# Substitutions in a minibinder against a Kitasatospora DUF7683 protein

The target is a DUF7683 domain-containing protein from Kitasatospora.

Target sequence: MIWVVLGFNRSDDELVVEWTLPPSFDEASAAELVGPWPDLIGSSFPLSDDQLPVIEELIGVKADGAQVSYFLEAQQGQHEVRSPRQST

Starting binder sequence: SNFSRQEMRLLDSIQAQAPEGKDYYDRVMAAEEKAEKIAILQEFAEEFPHVEDLVDSLIDLLRAN

Folding the sequences together gives this model.
Amino acid sequence: MIWVVLGFNRSDDELVVEWTLPPSFDEASAAELVGPWPDLIGSSFPLSDDQLPVIEELIGVKADGAQVSYFLEAQQGQHEVRSPRQST
Amino acid sequence: SNFSRQEMRLLDSIQAQAPEGKDYYDRVMAAEEKAEKIAILQEFAEEFPHVEDLVDSLIDLLRAN
Repeated sequence: MIWVVLGFNRSDDELVVEWTLPPSFDEASAAELVGPWPDLIGSSFPLSDDQLPVIEELIGVKADGAQVSYFLEAQQGQHEVRSPRQST
Repeated sequence: SNFSRQEMRLLDSIQAQAPEGKDYYDRVMAAEEKAEKIAILQEFAEEFPHVEDLVDSLIDLLRAN
């Protein structure tokens, strides 16, 4: 299981960022960053302007929260689409 | 169909954190008007207060588009 940050341009909804977080960033790190959730795995969580600096420091990047909407999510290296949920 | 990828990610996350709110999820998905979606989402957050922050984020995106 790996953690990633996805960034979508707010203006056109295009995926413009995909940052893989280091292995030291685990589920406990995610819970500390985005808060405790009943189902932290399998969901995508928005990162606020207060949360983005944690990512910037962790991986040495610059975030642009005004132009890009960032989400934190876990991935297992599988992306099987069991049904086209967006096409309904 | 009337949701951006950002909006859909938030709506699916809200449903995952509040699975008992399926009726609200279905109503939001069926709503055609932005104002109607927002009203249903406000009711969703009232019944399931633990998802209020996610709901507020989705409402903000809906209002921006």

All structures and outcomes here come from computation, and none has been measured in an experiment.

## Variant 1

Q: What happens when binder Ala16, in helix 1, is changed to Gln?

A: The variant ranks lower, so the starting design remains the parent sequence. Ala16 only grazes target Asp39 and Ser43, and with Gln the binder cannot be placed reliably. There may be too little room beside this target loop for the longer side chain.

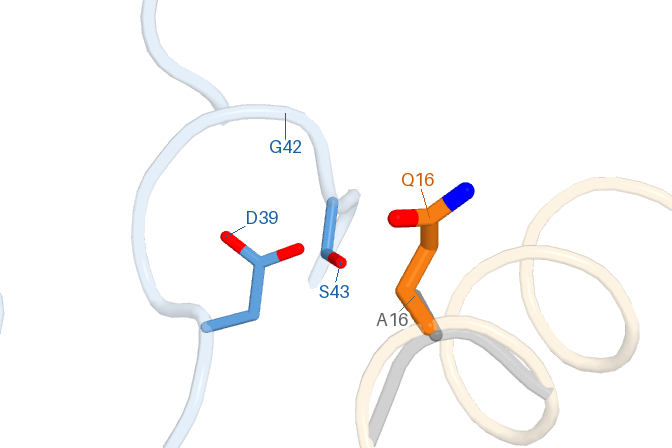
Ala16 to Gln is laid onto the parent's pose, with the old side chain gray, the new one orange, and target Asp39, Gly42 and Ser43 blue. Throughout, dashed lines are the polar contacts of just the one model drawn; a bond that most other predictions lack is treated as absent in the text.

## Variant 2

Q: How do two helix 1 substitutions, Gln6 to Arg and Gln17 to Met, fare together?

A: Computed binding goes down sharply, and neither is kept. In the parent, Gln6 hydrogen bonds to target Asn9, Asp13 and Ser69, while Gln17 bonds to target Ser43 and the Asp39 backbone. The variant has no dependable modelled complex, and this comparison cannot separate the two effects.

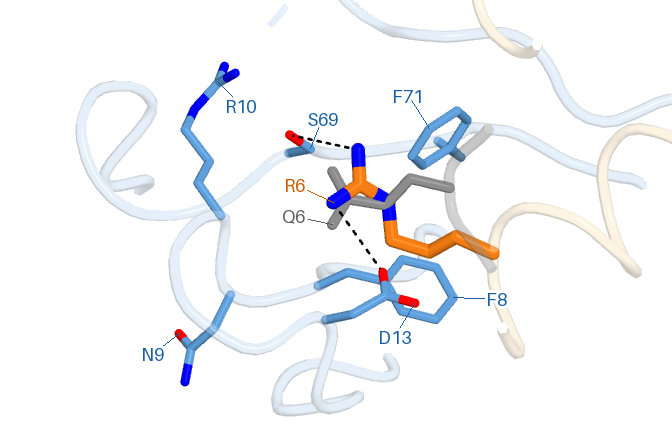
Gln6 to Arg is shown among target Phe8, Asn9, Arg10, Asp13, Ser69 and Phe71.

## Variant 3

Q: What does Arg5 to Gln do at the start of the binder's first helix?

A: It ranks higher and becomes the parent sequence. Like Arg, Gln5 rests against target Phe8 and Asp13 and hydrogen bonds to Asp13. The salt bridges to target Asp13 and Glu14 disappear, as does the bond from binder Gln6 to the target's Asn9 backbone. These losses do not explain the gain, but they suggest that a positive charge is unnecessary here.

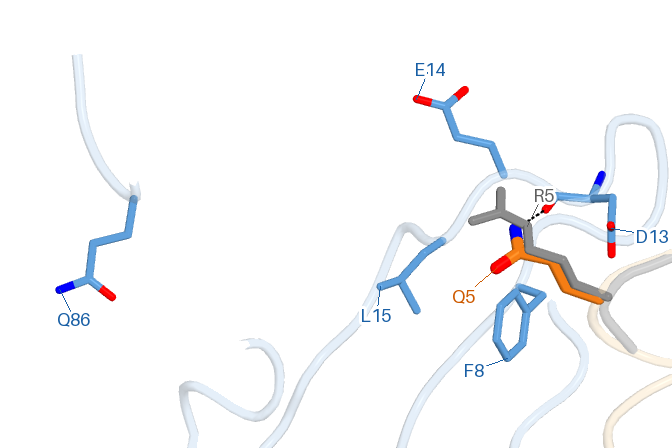
Arg5 to Gln appears beside target Phe8, Asp13, Glu14 and Leu15.

## Variant 4

Q: How does Gln5 to Met compare with the new parent sequence?

A: Computed binding goes down, and Gln5 stays. Met still touches target Phe8 and Asp13, and its main chain still bonds to Asp13. The hydrogen bond to the Asp13 backbone is gone, however, which plausibly accounts for the drop: the Met side chain has a similar length but no donor group.

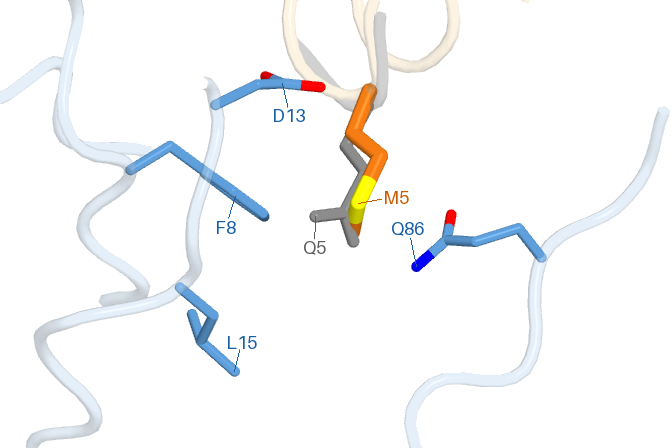
Gln5 to Met is drawn with target Phe8, Asp13 and Leu15.

## Variant 5

Q: And if the substitution is Gln5 to His?

A: This variant also ranks lower and is set aside. His keeps the packing against target Phe8 and Asp13, but its side chain bonds to the Asp13 side chain instead of the backbone. Polarity alone seems insufficient, perhaps because a rigid ring cannot place its donor where the flexible amide does.

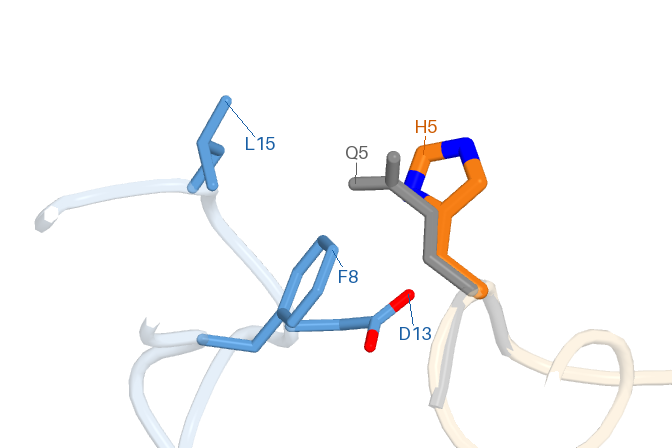
Target Phe8, Asp13 and Leu15 accompany Gln5 to His.

## Variant 6

Q: One residue further along helix 1, what is the effect of Gln6 to Phe?

A: The design ranks lower, leaving the parent unchanged. Gln6 lies against target Phe8, Ser69 and Phe71 and hydrogen bonds to Asp13 and Ser69. Phe keeps that packing and adds target Tyr70, but the bonds vanish, and binder Arg9 loses touch with target Ser44. Extra aromatic contact apparently does not repay these losses.

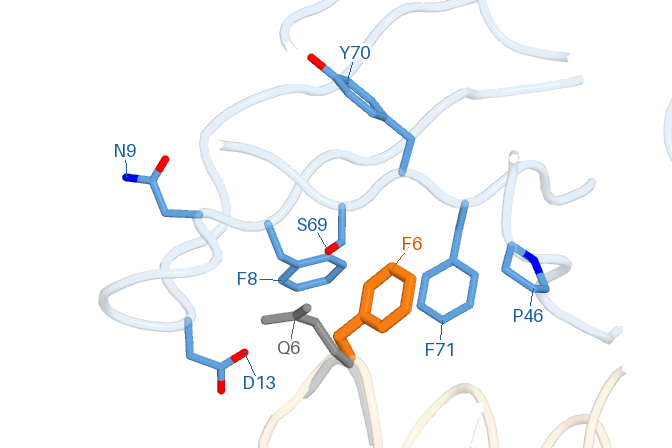
Gln6 to Phe is shown with target Phe8, Asp13, Ser69, Tyr70 and Phe71.

## Variant 7

Q: What follows from pairing Gln6 to Arg with Met29 to Ile, in helix 2?

A: The rank is about the same, and the parent stays. Arg6 retains the packing of Gln and trades its hydrogen bonds for a salt bridge to target Asp13 and a bond to the backbone of target Arg10, whose like charge is close by. Binder Ser13 gains contact with target Ser43. Neither Met29 nor Ile29 steadily touches the target.

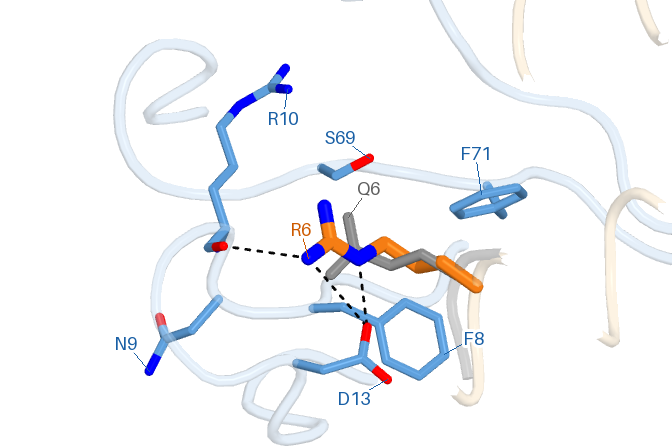
Gln6 to Arg sits among target Phe8, Arg10, Asp13, Ser69 and Phe71.

## Variant 8

Q: How does Gln6 to Arg fare alone?

A: Computed binding is essentially unchanged, so Gln6 is retained. Arg6 makes the same contacts as in variant 7, and attraction to target Asp13 may offset both the lost bonds and repulsion from target Arg10. Ile29 therefore looks neutral. Suspicion for variant 2 now falls on Met17, although that design also had Arg5.

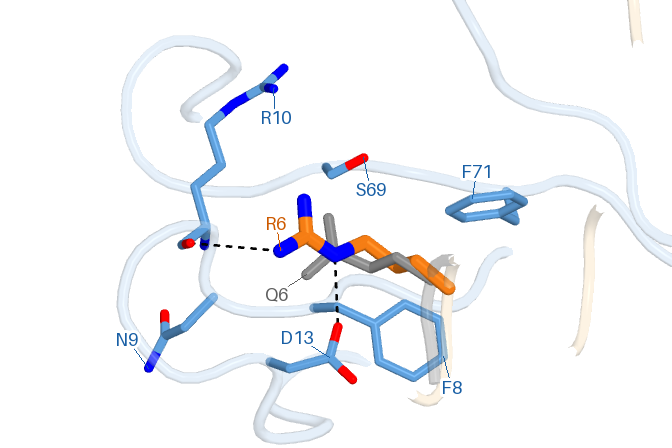
The single substitution Gln6 to Arg is drawn with target Phe8, Arg10, Asp13, Ser69 and Phe71.

## Variant 9

Q: What happens with Ser13 to His, in the binder's helix 1?

A: It ranks far lower and is dropped. Ser13 hydrogen bonds to the backbone of target Ser44, which requires a close approach for so short a side chain. No trustworthy binding arrangement emerges with His, and its ring is probably too large for the gap.

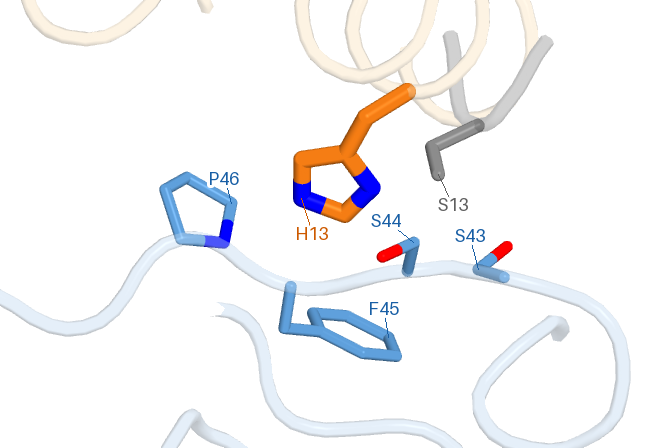
Ser13 to His appears beside target Ser43, Ser44, Phe45 and Pro46.

## Variant 10

Q: Back at binder position 6, what does Gln6 to Leu do?

A: Computed binding goes down steeply, and the parent stands. The modelled placement is uncertain, so the new contacts are unknown. Leu might suit the rings of target Phe8 and Phe71, but its side chain cannot reproduce the bonds from Gln to target Asp13 and Ser69, which is likely part of the cost.

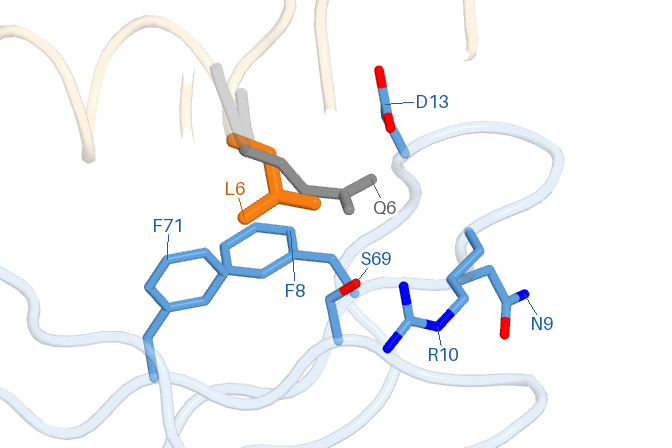
Gln6 to Leu is shown near target Phe8, Asp13, Ser69 and Phe71.

## Variant 11

Q: Where does Gln6 to His rank?

A: Much lower, so it is not carried forward. His can form hydrogen bonds, yet the binder finds no convincing position on the target. Its shorter, stiffer side chain may be unable to span target Asp13 and Ser69 as Gln does, or to reach the alternative partners available to Arg.

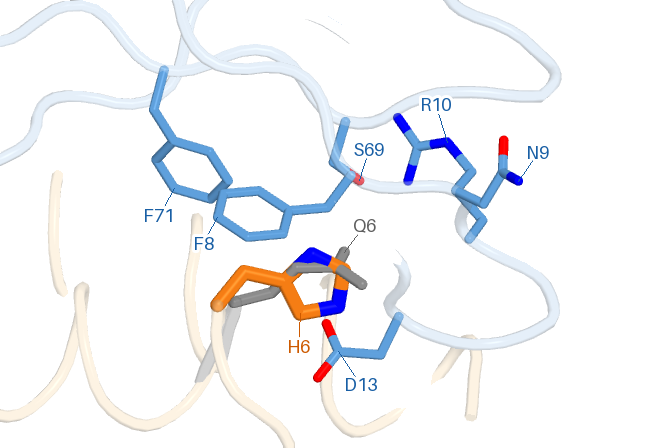
Target Phe8, Arg10, Asp13, Ser69 and Phe71 surround Gln6 to His.

## Variant 12

Q: What is the result of Gln6 to Trp?

A: The variant ranks lower, and Gln6 remains. Trp spreads across target Phe8, Asn9, Arg10, Ser69 and Phe71 but forms none of the parent's hydrogen bonds at this position. Broad aromatic packing may partly compensate, which would explain why Trp and Phe cost less than Leu and His.

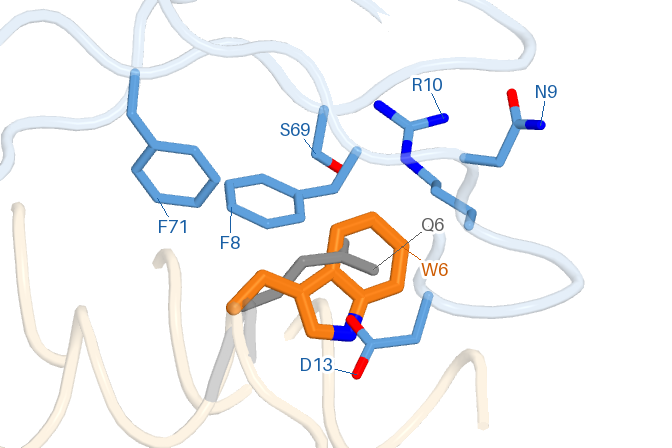
Gln6 to Trp is drawn with target Phe8, Asn9, Arg10, Asp13, Ser69 and Phe71.

## Variant 13

Q: How does the binder respond to Arg9 to Thr, a turn further along helix 1?

A: Computed binding goes down a long way, and Arg9 is kept. Arg lies along target Phe8 and Ser44 and forms a salt bridge with Glu73 on a target strand. Thr yields no reliable complex. Being short and uncharged, it presumably gives up both the reach and the charge pairing.

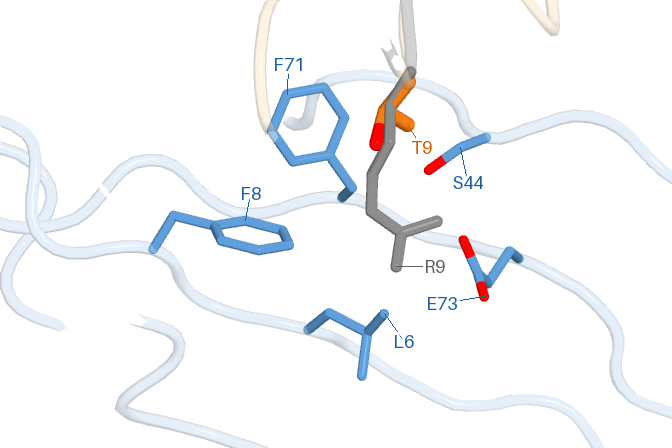
Arg9 to Thr is laid onto the parent's pose beside target Leu6, Phe8, Ser44, Phe71 and Glu73.

## Variant 14

Q: What comes of changing binder Gln5 to Phe?

A: The design ranks far lower and is discarded. How it would sit on the target is unresolved. Phe has no side-chain donor to replace the bond from Gln to the target's Asp13 backbone. Met lacks one too and costs less, so the bulk of the ring may be an added burden.

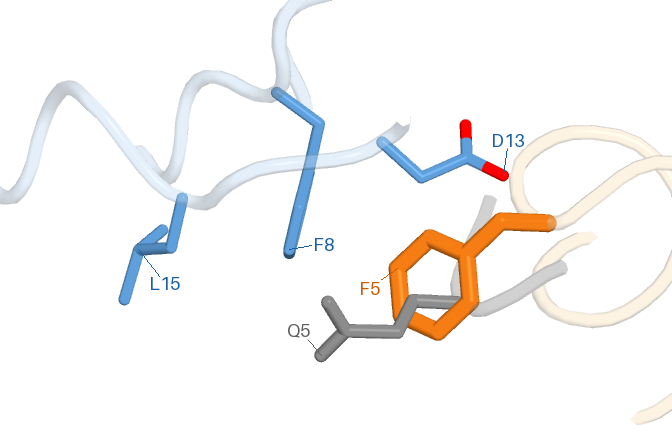
Gln5 to Phe appears with target Phe8, Asp13 and Leu15.

## Variant 15

Q: In helix 4, how do Asp53 to Pro and Ser57 to Trp fare together?

A: Computed binding goes up, and both enter the parent sequence. Asp53 has no lasting target contact, and Ser57 only brushes target Pro46. In their place, Pro53 meets target Trp37, while Trp57 covers target Pro46, Leu47 and Ser48. Burying more loop surface under nonpolar rings is a likely benefit, though neither substitution can be credited separately.

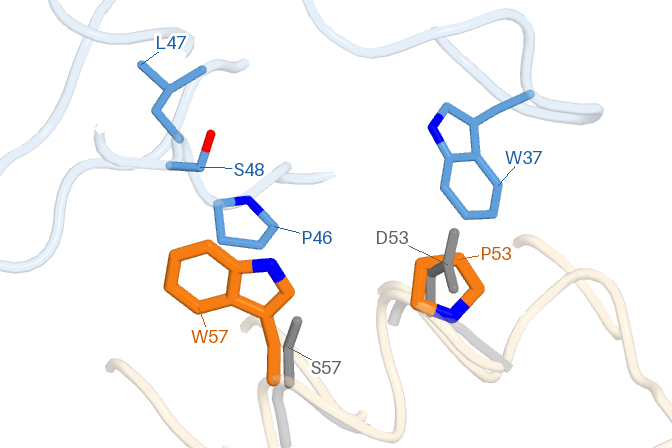
Asp53 to Pro and Ser57 to Trp are shown with target Trp37, Pro46, Leu47 and Ser48.

## Variant 16

Q: What does Gln17 to Tyr, in helix 1, do to this parent?

A: It ranks much lower and is not adopted. Gln17 touches target Trp37 and Asp39 and hydrogen bonds to Ser43 and the Asp39 backbone. Tyr loses those bonds and leans on target Trp37 and Phe45, and the binder shifts. Its Trp57 now reaches target Arg10 and Ser69, but Gln5 loses its bond to the target's Asp13 backbone, Gln6 leaves target Phe71, and Pro53 leaves target Trp37. The large ring seems to fit only by disturbing the wider interface.

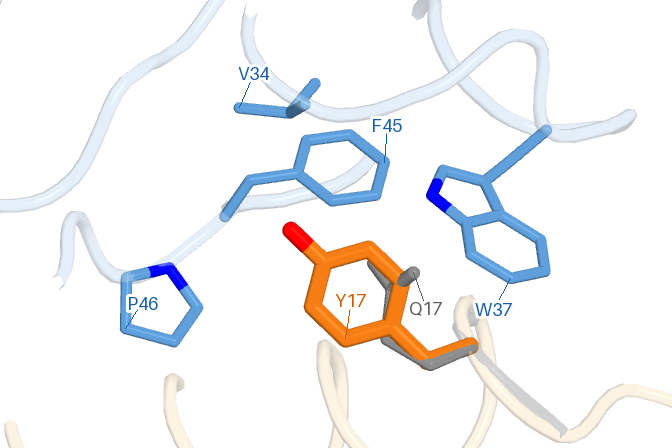
Gln17 to Tyr is shown with the old binder laid onto the new pose, near target Val34, Trp37, Phe45 and Pro46.

## Variant 17

Q: What about Gln17 to Asn?

A: This variant ranks higher and becomes the parent sequence. Asn preserves the bonds to target Ser43 and the Asp39 backbone, and adds target Pro38 to its packing partners. Elsewhere, binder Ser13, Ala16 and Leu54 gain contact with target Ser43, Asp39 and Phe45, respectively. An amide shorter by one carbon may let the binder settle closer to this loop.

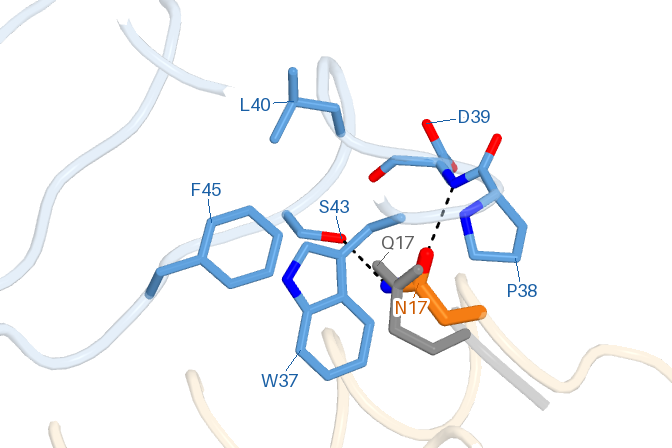
Gln17 to Asn sits beside target Trp37, Pro38, Asp39, Leu40, Ser43 and Phe45.

## Variant 18

Q: How does Ser13 to Thr, in helix 1, compare with the parent sequence?

A: Computed binding holds about level, and Ser13 stays. Thr keeps the bond to the target's Ser44 backbone and extends its packing from Ser43 to Ser44 and Phe45. Target Phe71 gains binder Arg9 but loses Leu10, while binder His50 and Pro53 part from target Pro38 and Trp37. The gains and losses appear to cancel.

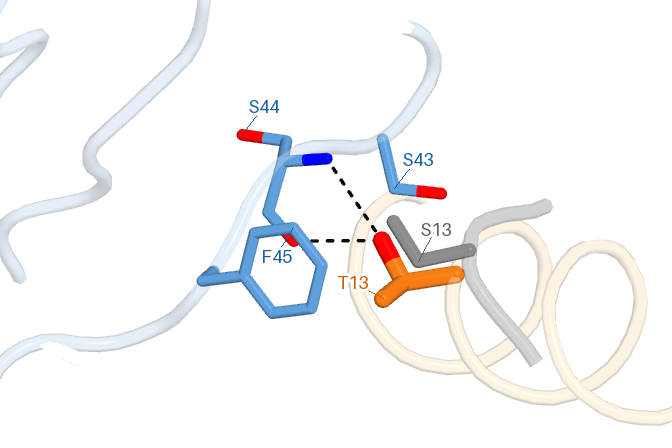
Ser13 to Thr is drawn with target Ser43, Ser44 and Phe45.

## Variant 19

Q: What is the effect of combining Leu54 to Glu with Trp57 to Tyr in helix 4?

A: The pair ranks far lower, and the parent is retained. Leu54 nestles against target Trp37, Phe45 and Pro46, with Trp57 over Pro46 to Ser48, whereas the variant cannot be positioned with confidence. A charge on that nonpolar patch is probably costly, and Tyr offers less surface than Trp, but their shares of the loss are unknown.

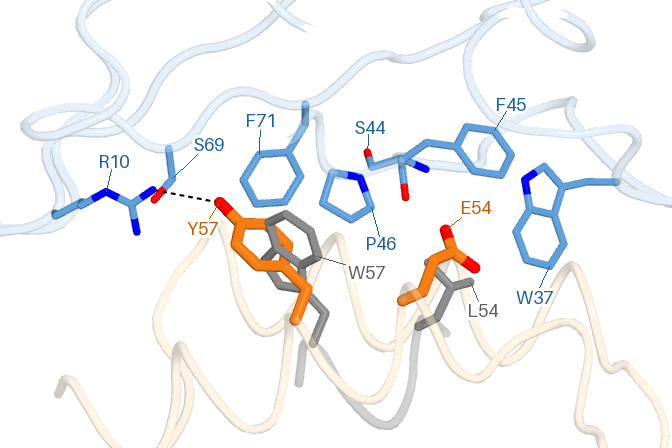
Leu54 to Glu and Trp57 to Tyr appear with target Arg10, Trp37, Phe45, Pro46 and Phe71.

## What the target wants from a binder

The best design overall is variant 17, which ranks far higher than the start and has a confidently predicted interface. It carries Arg5 to Gln, Gln17 to Asn, Asp53 to Pro and Ser57 to Trp.

Final binder sequence: SNFSQQEMRLLDSIQANAPEGKDYYDRVMAAEEKAEKIAILQEFAEEFPHVEPLVDWLIDLLRAN

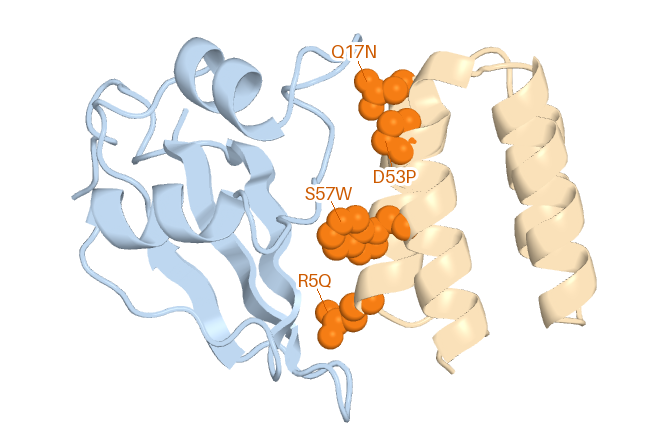
The final complex has the target in pale blue and the binder in pale orange, with side chains that differ from the start as orange spheres.

Along binder helix 1, the predictions favor polar side chains of well-matched length. Gln5 bonds to the target's Asp13 backbone, and Gln6 links target Asp13 and Ser69, with Arg an equal alternative at position 6. The long, positive Arg9 reaches target Glu73, while Leu10, never varied, lies against target Pro46 and Phe71. Position 13 suits a small hydroxyl residue, Ser or Thr, for the target's Ser44 backbone, and position 17 suits a short amide for target Asp39 and Ser43.

On helix 4, the predictions favor nonpolar cover for target Trp37 and the loop from Phe45 to Ser48, supplied jointly by Pro53, Leu54 and Trp57. They disfavor hydrophobic residues or His at binder positions 5 and 6, Thr at 9, bulky rings at 13 and 17, Gln in place of the small Ala16, and the combination of Glu54 with Tyr57.